The starting design was an 85-residue minibinder that laid its second strand alongside a strand of the target, a phage protein from Bacillus, and set two helices against the neighboring surface.

Target: MTRKEQFMELMKMTAIKGMTVFYFGVKMKDFPQEELIVNHVDNLDKKLEYIDKTYNDDMKHASGMVEITSFGHSLDMTTMPDDVIYEFDEEN

Starting design: MSFRVEEIEFGGRIIYRFVVEDDDEEFKRLISEDPRLKAIFEAFKEGEDPAEVVRAGVELLEELIKTGASPEIIELAYLLLSVII

Computed backbone of the complex, before any changes:
């Protein structure tokens, strides 16, 4: 299973599971700190369509400047810090 | 502004969080006051080449930090990146 497939499989379940937020960690070129981007579920379809178009199977952005390194979803912003953040399974 | 950059502990790591409220009118107004941020946001909205849009956004953020731009402008640039990435 590619990194992109792992990401998309989890994210597509967001609304079905009643989650209101989804998030992904990014590494930007030449920045030392990983950043976490958080979105409301209302933006899910639009954001997944964008990510599908602009990231490759290794979750590297077409710009060469950004990689998605982790991902997840949570009931809400308050719950998020106590929830799991997933990393990609390297066996695929 | 409806968004802040926060340090949080997540998955045993400390990471910085960007939160964008849905199509925030105040965010759009503030972005519009800086021609560089506005141009990147407009290019994103119009579906222009996403590789060029993200590269421009990352490079602008680097320039703003390097030149000591105001914390408010730097935060807006981070927020813009969270939208376009």
């Amino acid at each position: 299973m590619t990194r992109k497939e792992q990401f998309m499989e989890l994210m597509k379940m967001t609304a079905i599971k009643g989650m209101t937020v989804f998030y992904f960690g990014v590494k930007m070129k030449d920045f030392p700190q990983e950043e976490l981007i958080v979105n409301h579920v209302d933006n899910l379809d639009k954001k997944l369509e964008y990510i599908d178009k602009t990231y490759n199977d290794d979750m590297k952005h077409a710009s060469g400047m950004v990689e998605i390194t982790s991902f997840g979803h949570s009931l809400d912003m308050t719950t998020m810090p106590d929830d799991v953040i997933y990393e990609f399974d390297e066996e695929n | 502004m409806s968004f802040r950059v926060e340090e949080i502990e997540f998955g045993g790591r400390i990471i910085y969080r960007f939160v964008v409220e849905d199509d925030d009118e105040e965010f759009k107004r503030l972005i519009s006051e800086d021609p560089r941020l506005k141009a990147i946001f407009e290019a994103f909205k119009e579906g222009e080449d996403p590789a060029e849009v993200v590269r421009a956004g990352v490079e602008l953020l680097e320039e703003l930090i390097k030149t000591g731009a105001s914390p408010e402008i730097i935060e807006l640039a981070y927020l813009l990146l969270s939208v376009i990435i």

The binder's Tyr16 and Phe18 made backbone hydrogen bonds with the target's Leu36 and Val38. Its third helix rested against target loops bearing Phe31 and Met65, and its C-terminal backbone hydrogen-bonded to the target's Lys47, Tyr50 and Tyr55. All structures and binding effects here were predicted from computer models, and none was measured. Each design added mutations to the template, the best binder so far, and was compared with it.

With R17S+A51H, computed binding went down sharply. On the binder's second strand, serine could not reach the target's Val38, Met77 and Met80 as arginine had. On the third helix, His51 kept the target's Ser63 but lost Ala62. Lost nonpolar contact at one site or awkward bulk at the other could have been responsible.

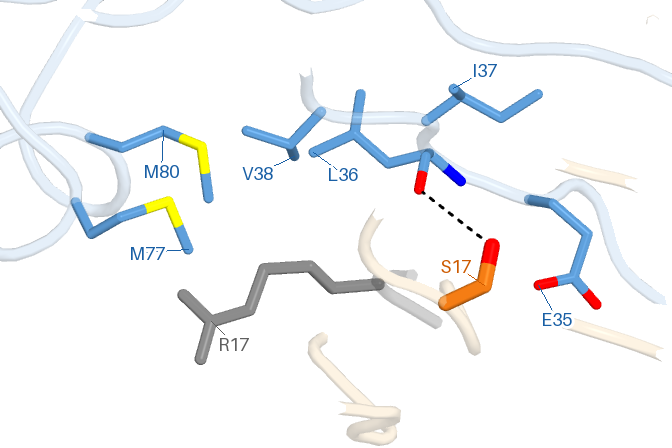
R17S near the target's Val38, Met77 and Met80, with the old side chain gray, the new one orange and target residues blue. The close-ups each come from a single predicted structure, whose polar contacts are dashed; the description keeps to bonds found in a majority of the models.

V54S+E62V, both in the third helix, was predicted to weaken binding. Ser54 traded valine's packing against the target's His61 and Ser63 for a hydrogen bond to His61. Val62 still touched the target's Phe31 and removed a negative charge near its Asp30, so the lost packing at 54 seemed the likelier cost.

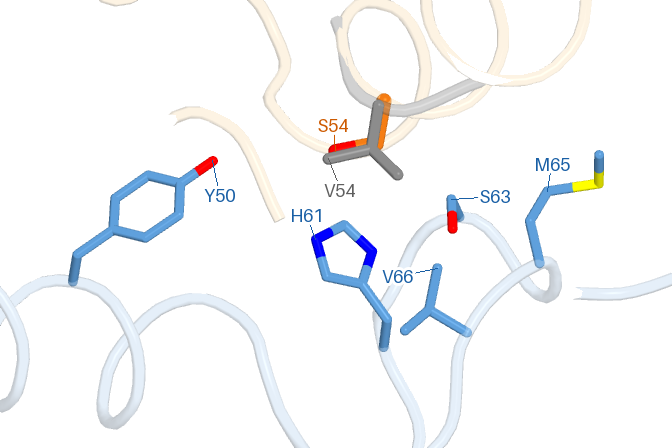
V54S among the target's Tyr50, His61 and Ser63.

I8L+F10A left computed binding about level. On the first strand, Leu8 lost a marginal contact, while Ala10 gave up the ring's broad contact with the target's Tyr23, Leu36, Met80 and nearby residues. The contacts did not explain why this cost so little.

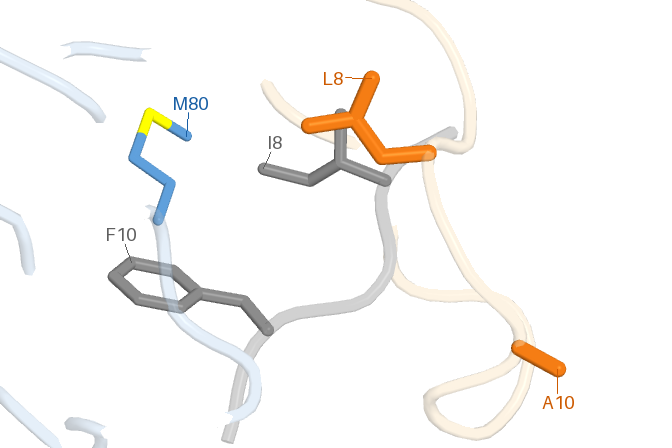
I8L+F10A near the target's Met80, with the old binder overlaid on the new pose.

I31V+I85L made little difference in silico. Binder position 31, in the first helix, lay off the interface. The terminal Leu85 lost the target's Met28 but kept Ile37, Val66 and the backbone bond to Tyr55, so a similar hydrophobe apparently sufficed.

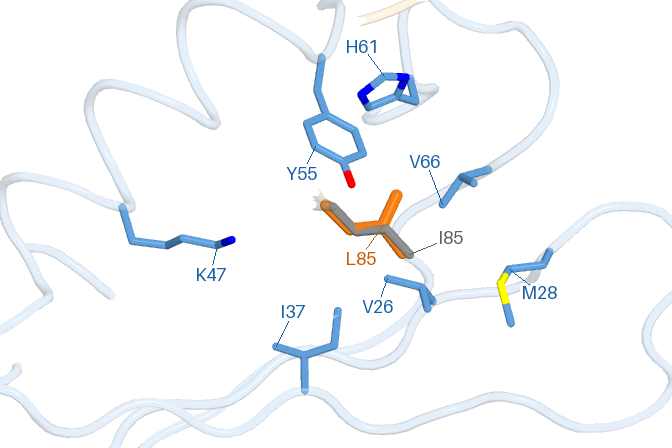
I85L beside the target's Met28, Ile37, Tyr55 and Val66.

L61I+L81F was computed to be unfavorable. Ile61 still met the target's Phe31, and Phe81, in the fourth helix, gained contact with its Met28 and Val66. However, the binder's Ile65 left Phe31, and its Arg13 lost a salt bridge to the target's Glu34. The altered shapes may have shifted how the binder sat.

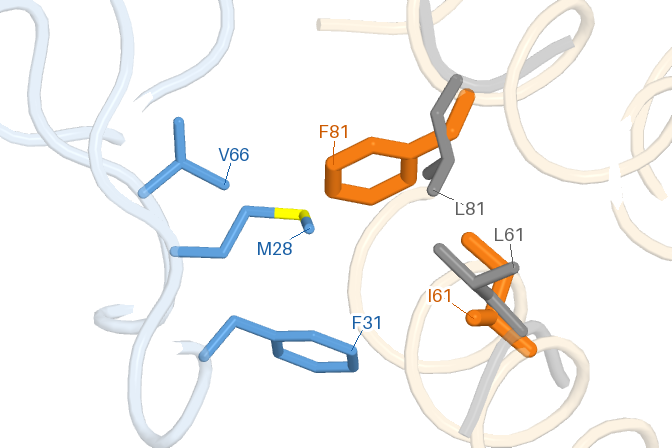
L61I+L81F with the target's Met28, Phe31 and Val66.

F10Y+Y16L had no clear predicted effect. Tyr10 made fewer nonpolar contacts but hydrogen-bonded to the target backbone at Asp83 and Ile85. Leu16 leaned on the target's Glu35 instead of Gln33 and preserved the strand pairing with Leu36, which needs no particular side chain.

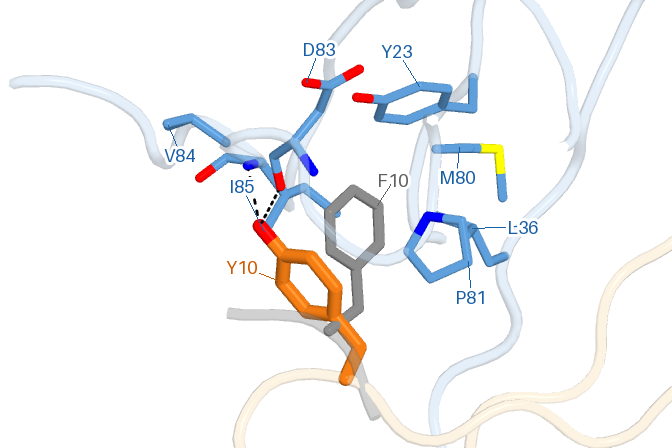
F10Y near the target's Pro81, Asp83 and Ile85.

E9Y+Y16I performed much like the template in silico. Tyr9, on the first strand, found no lasting partner. Ile16 only brushed the target and no longer held the backbone bond to its Leu36, suggesting some slack in the strand pairing.

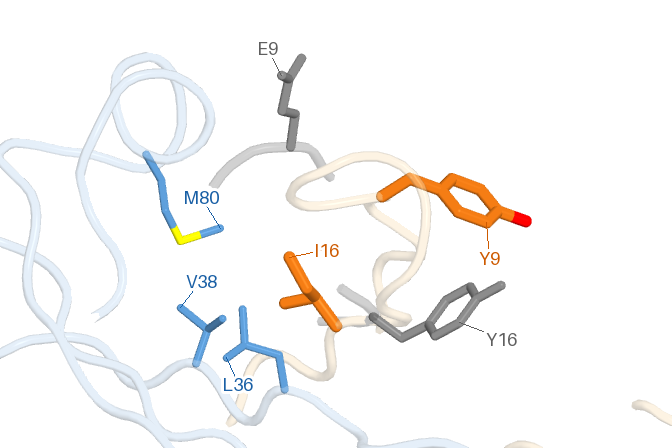
E9Y+Y16I near the target's Leu36, Val38 and Met80, with the old binder overlaid on the new pose.

Computed binding hardly moved with R13W+E59R. On the second strand, Trp13 replaced salt bridges to the target's Glu34 and Glu87 with packing against Glu34, while Arg59 stayed clear of the target. Those salt bridges appeared dispensable, perhaps because water competes for such charges.

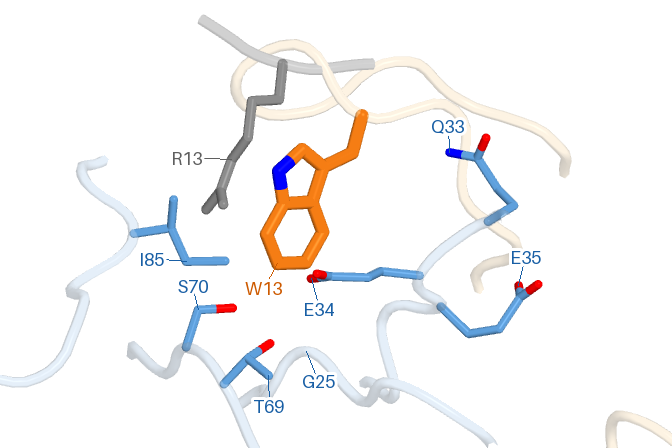
R13W beside the target's Gln33, Glu34 and Glu35.

R17I+E59L was computed to be neutral. Ile17 gave up the target's Met77 and Met80 but lay against its Leu36 and Val38, and Leu59 merely grazed its Met65. Unlike serine, isoleucine still covered Val38, hinting that position 17 needed nonpolar bulk more than charge.

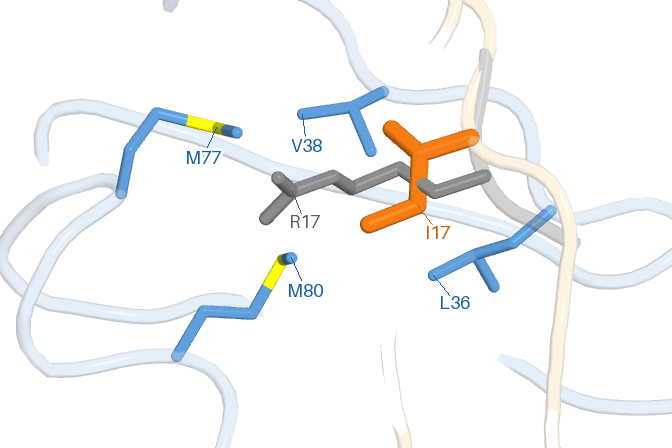
R17I with the target's Leu36, Val38, Met77 and Met80.

Y16M+S82W underperformed in silico. Met16 behaved as Leu16 had, keeping the backbone bond to the target's Leu36. In the fourth helix, Trp82 reached beyond the target's Ile37 to Val26, Met28 and Glu35, but the binder's Ile65 lost the target's Phe31. Since position 16 had tolerated change, crowding by tryptophan was the more plausible cause.

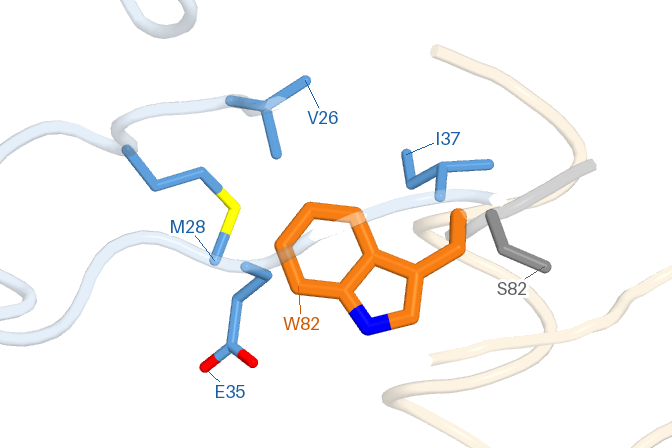
S82W among the target's Val26, Met28, Glu35 and Ile37.

R55K+Y78R was predicted to leave the complex about as stable as before. Lys55 lay on the target's Met65 as arginine had. In the fourth helix, Arg78 replaced tyrosine's packing against the target's Glu35 with a salt bridge, apparently an even exchange.

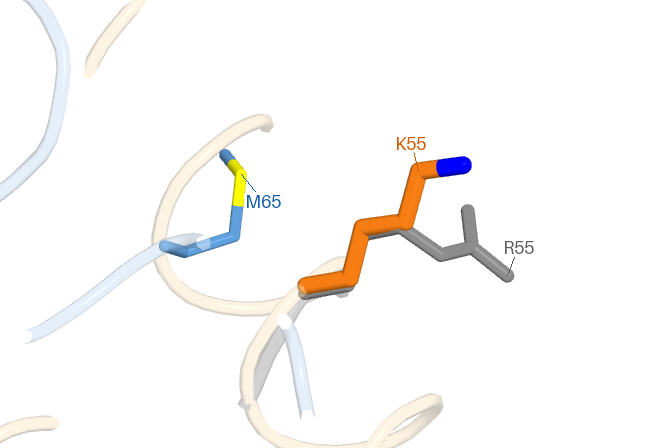
R55K against the target's Met65.

With E9A+V19A, computed binding stayed about the same. Both strand positions only skimmed the target before and after, 9 near its Pro81 and 19 near its Val38, so trimming them probably removed little.

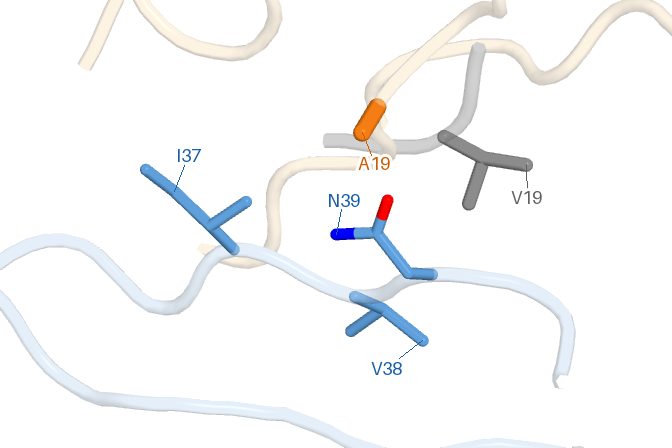
V19A near the target's Ile37, Val38 and Asn39, with the old binder overlaid on the new pose.

F18K+V83D neither outperformed nor underperformed in silico. Lys18 lost the ring's contact with the target's Glu35 and the backbone bonds to Leu36 and Val38, a surprisingly cheap loss. Asp83, ending the fourth helix, retained its backbone bond to the target's Lys47.

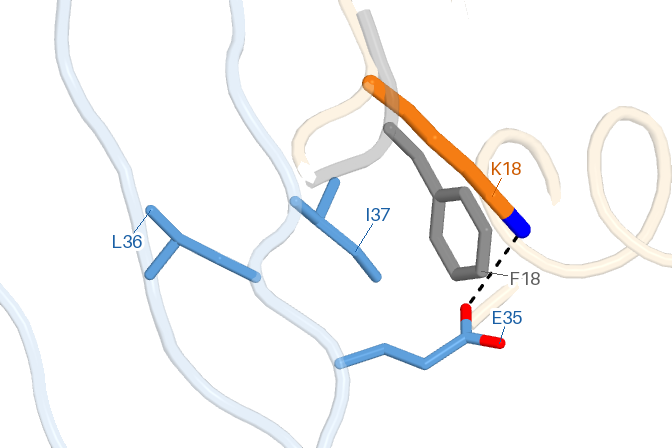
F18K beside the target's Glu35, Leu36 and Ile37.

F18M+D22L also brought no clear predicted change. Met18, like lysine, only brushed the target's Leu36 and Val38, and loop position 22 remained off the interface. The phenylalanine seemed to tidy the strand pairing without being essential.

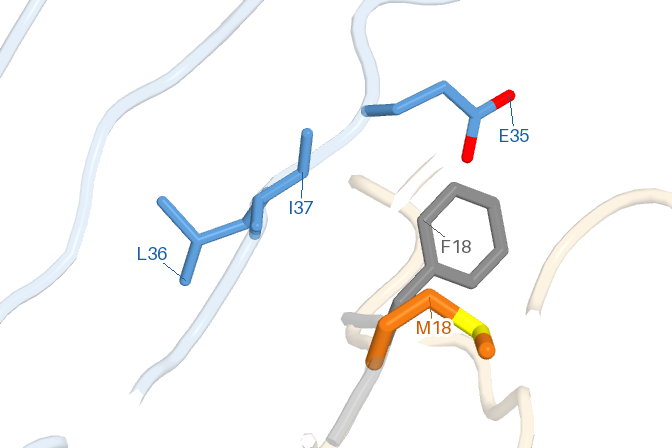
F18M beside the target's Glu35, Leu36 and Ile37.

D22S+V58A was predicted to destabilize the complex. Ser22 made only glancing contact with the target's Asp42 and Asn43. Ala58 still touched the target's Met65, but farther along the third helix the binder's Ile65 lost the target's Phe31. As position 22 had accepted leucine, the smaller side chain at 58 probably unseated this helix.

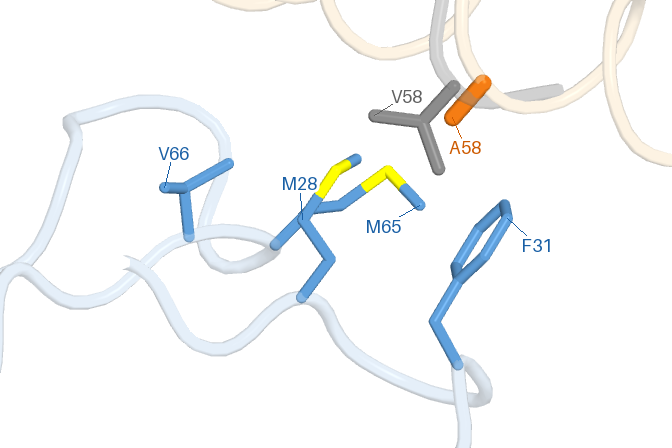
V58A near the target's Phe31, Met65 and Val66.

Computed binding went up with E62K+S82A. Glu62 had held a negative charge beside the target's Asp30, whereas Lys62 formed a salt bridge with it and still lay against Phe31. Ala82 kept serine's contact with the target's Ile37, offering it a small nonpolar surface. Turning repulsion into attraction was the likely gain, though neither mutation was tested alone. This design became the template.

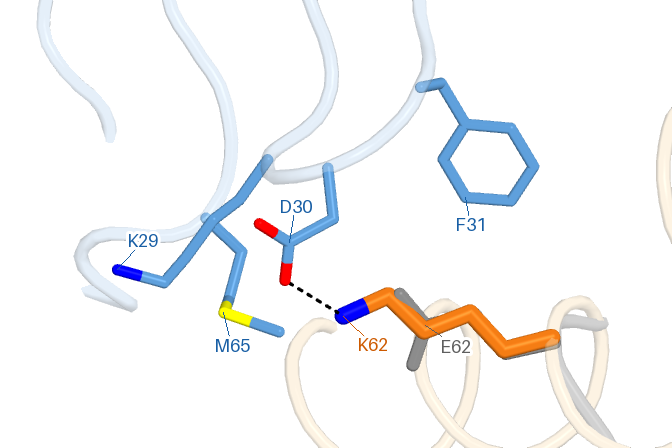
E62K beside the target's Asp30 and Phe31.

E6G+F10R matched the new template fairly closely in silico. First-strand position 6 had no target contact either way. Arg10 shed most of the ring's packing, kept the target's Ile85 and hydrogen-bonded to its Pro81 backbone. Position 10 again proved permissive.

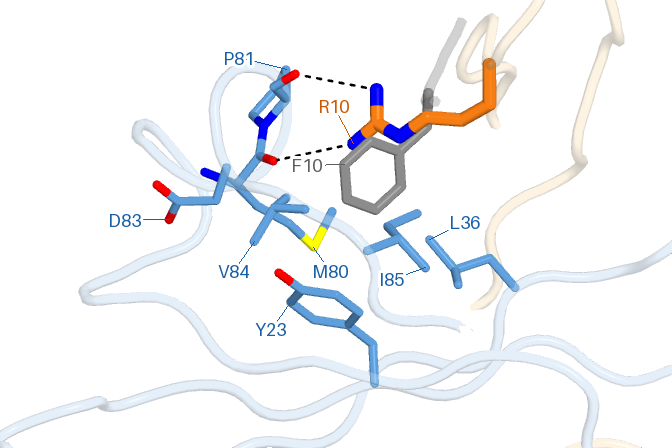
F10R near the target's Tyr23, Pro81 and Ile85.

I15Y+R55L was predicted to strengthen binding. On the second strand, Ile15 had touched only the target's Leu36, but Tyr15 spread across Glu34, Glu35 and Leu36 and hydrogen-bonded to Ser70. The pairing also grew, with a backbone bond from the binder's Tyr16 to the target's Glu34. Leu55 gave up arginine's bond to the target's Ser63 backbone but kept Met65, a natural partner for a hydrophobe. The contacts pointed toward tyrosine, although the two effects were not separated. Both mutations were kept.

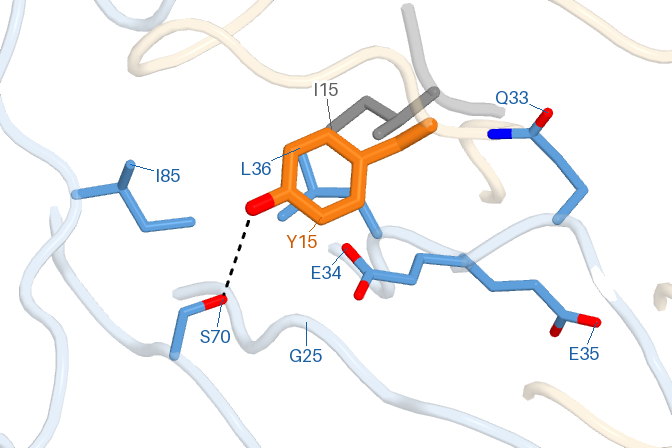
I15Y among the target's Glu34, Glu35, Leu36 and Ser70.

The best design overall therefore carried I15Y+R55L+E62K+S82A. It far outperformed the starting design in silico, and its interface was modelled with confidence.

Final design: MSFRVEEIEFGGRIYYRFVVEDDDEEFKRLISEDPRLKAIFEAFKEGEDPAEVVLAGVELLKELIKTGASPEIIELAYLLLAVII

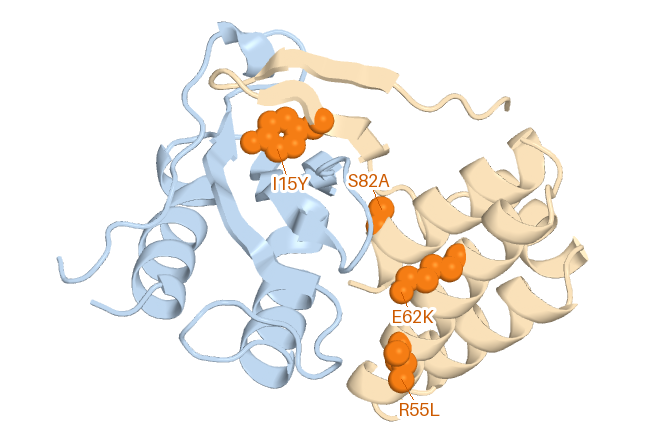
The final complex, with the target pale blue, the binder pale orange and the side chains that differ from the start as orange spheres.

For this target, the predictions favored a binder strand paired along the target's Glu34 to Val38, with tyrosine at binder position 15 reaching the target's Ser70 and enough nonpolar length at 17 to cover its Val38. On the third helix they favored Ala51 and Val54 against the target's loop around Ser63, Leu55 and Val58 against its Met65, Leu61 and Ile65 against its Phe31, and a positive charge at 62 facing its Asp30. Near the binder's C-terminus, they favored a small residue at 82 and an aliphatic one at 85, both against the target's Ile37. Binder positions 10, 13, 16 and 18 tolerated change despite their contacts.

Because mutations came in pairs, these preferences remained inferences. The predictions argued against an acid at binder position 62, shrinking 54 or 58, pairing a small residue at 17 with a large one at 51, and placing bulky aromatics at 81 or 82. Several designs with weaker predicted binding shared the loss of contact between the binder's Ile65 and the target's Phe31, making it a contact worth preserving.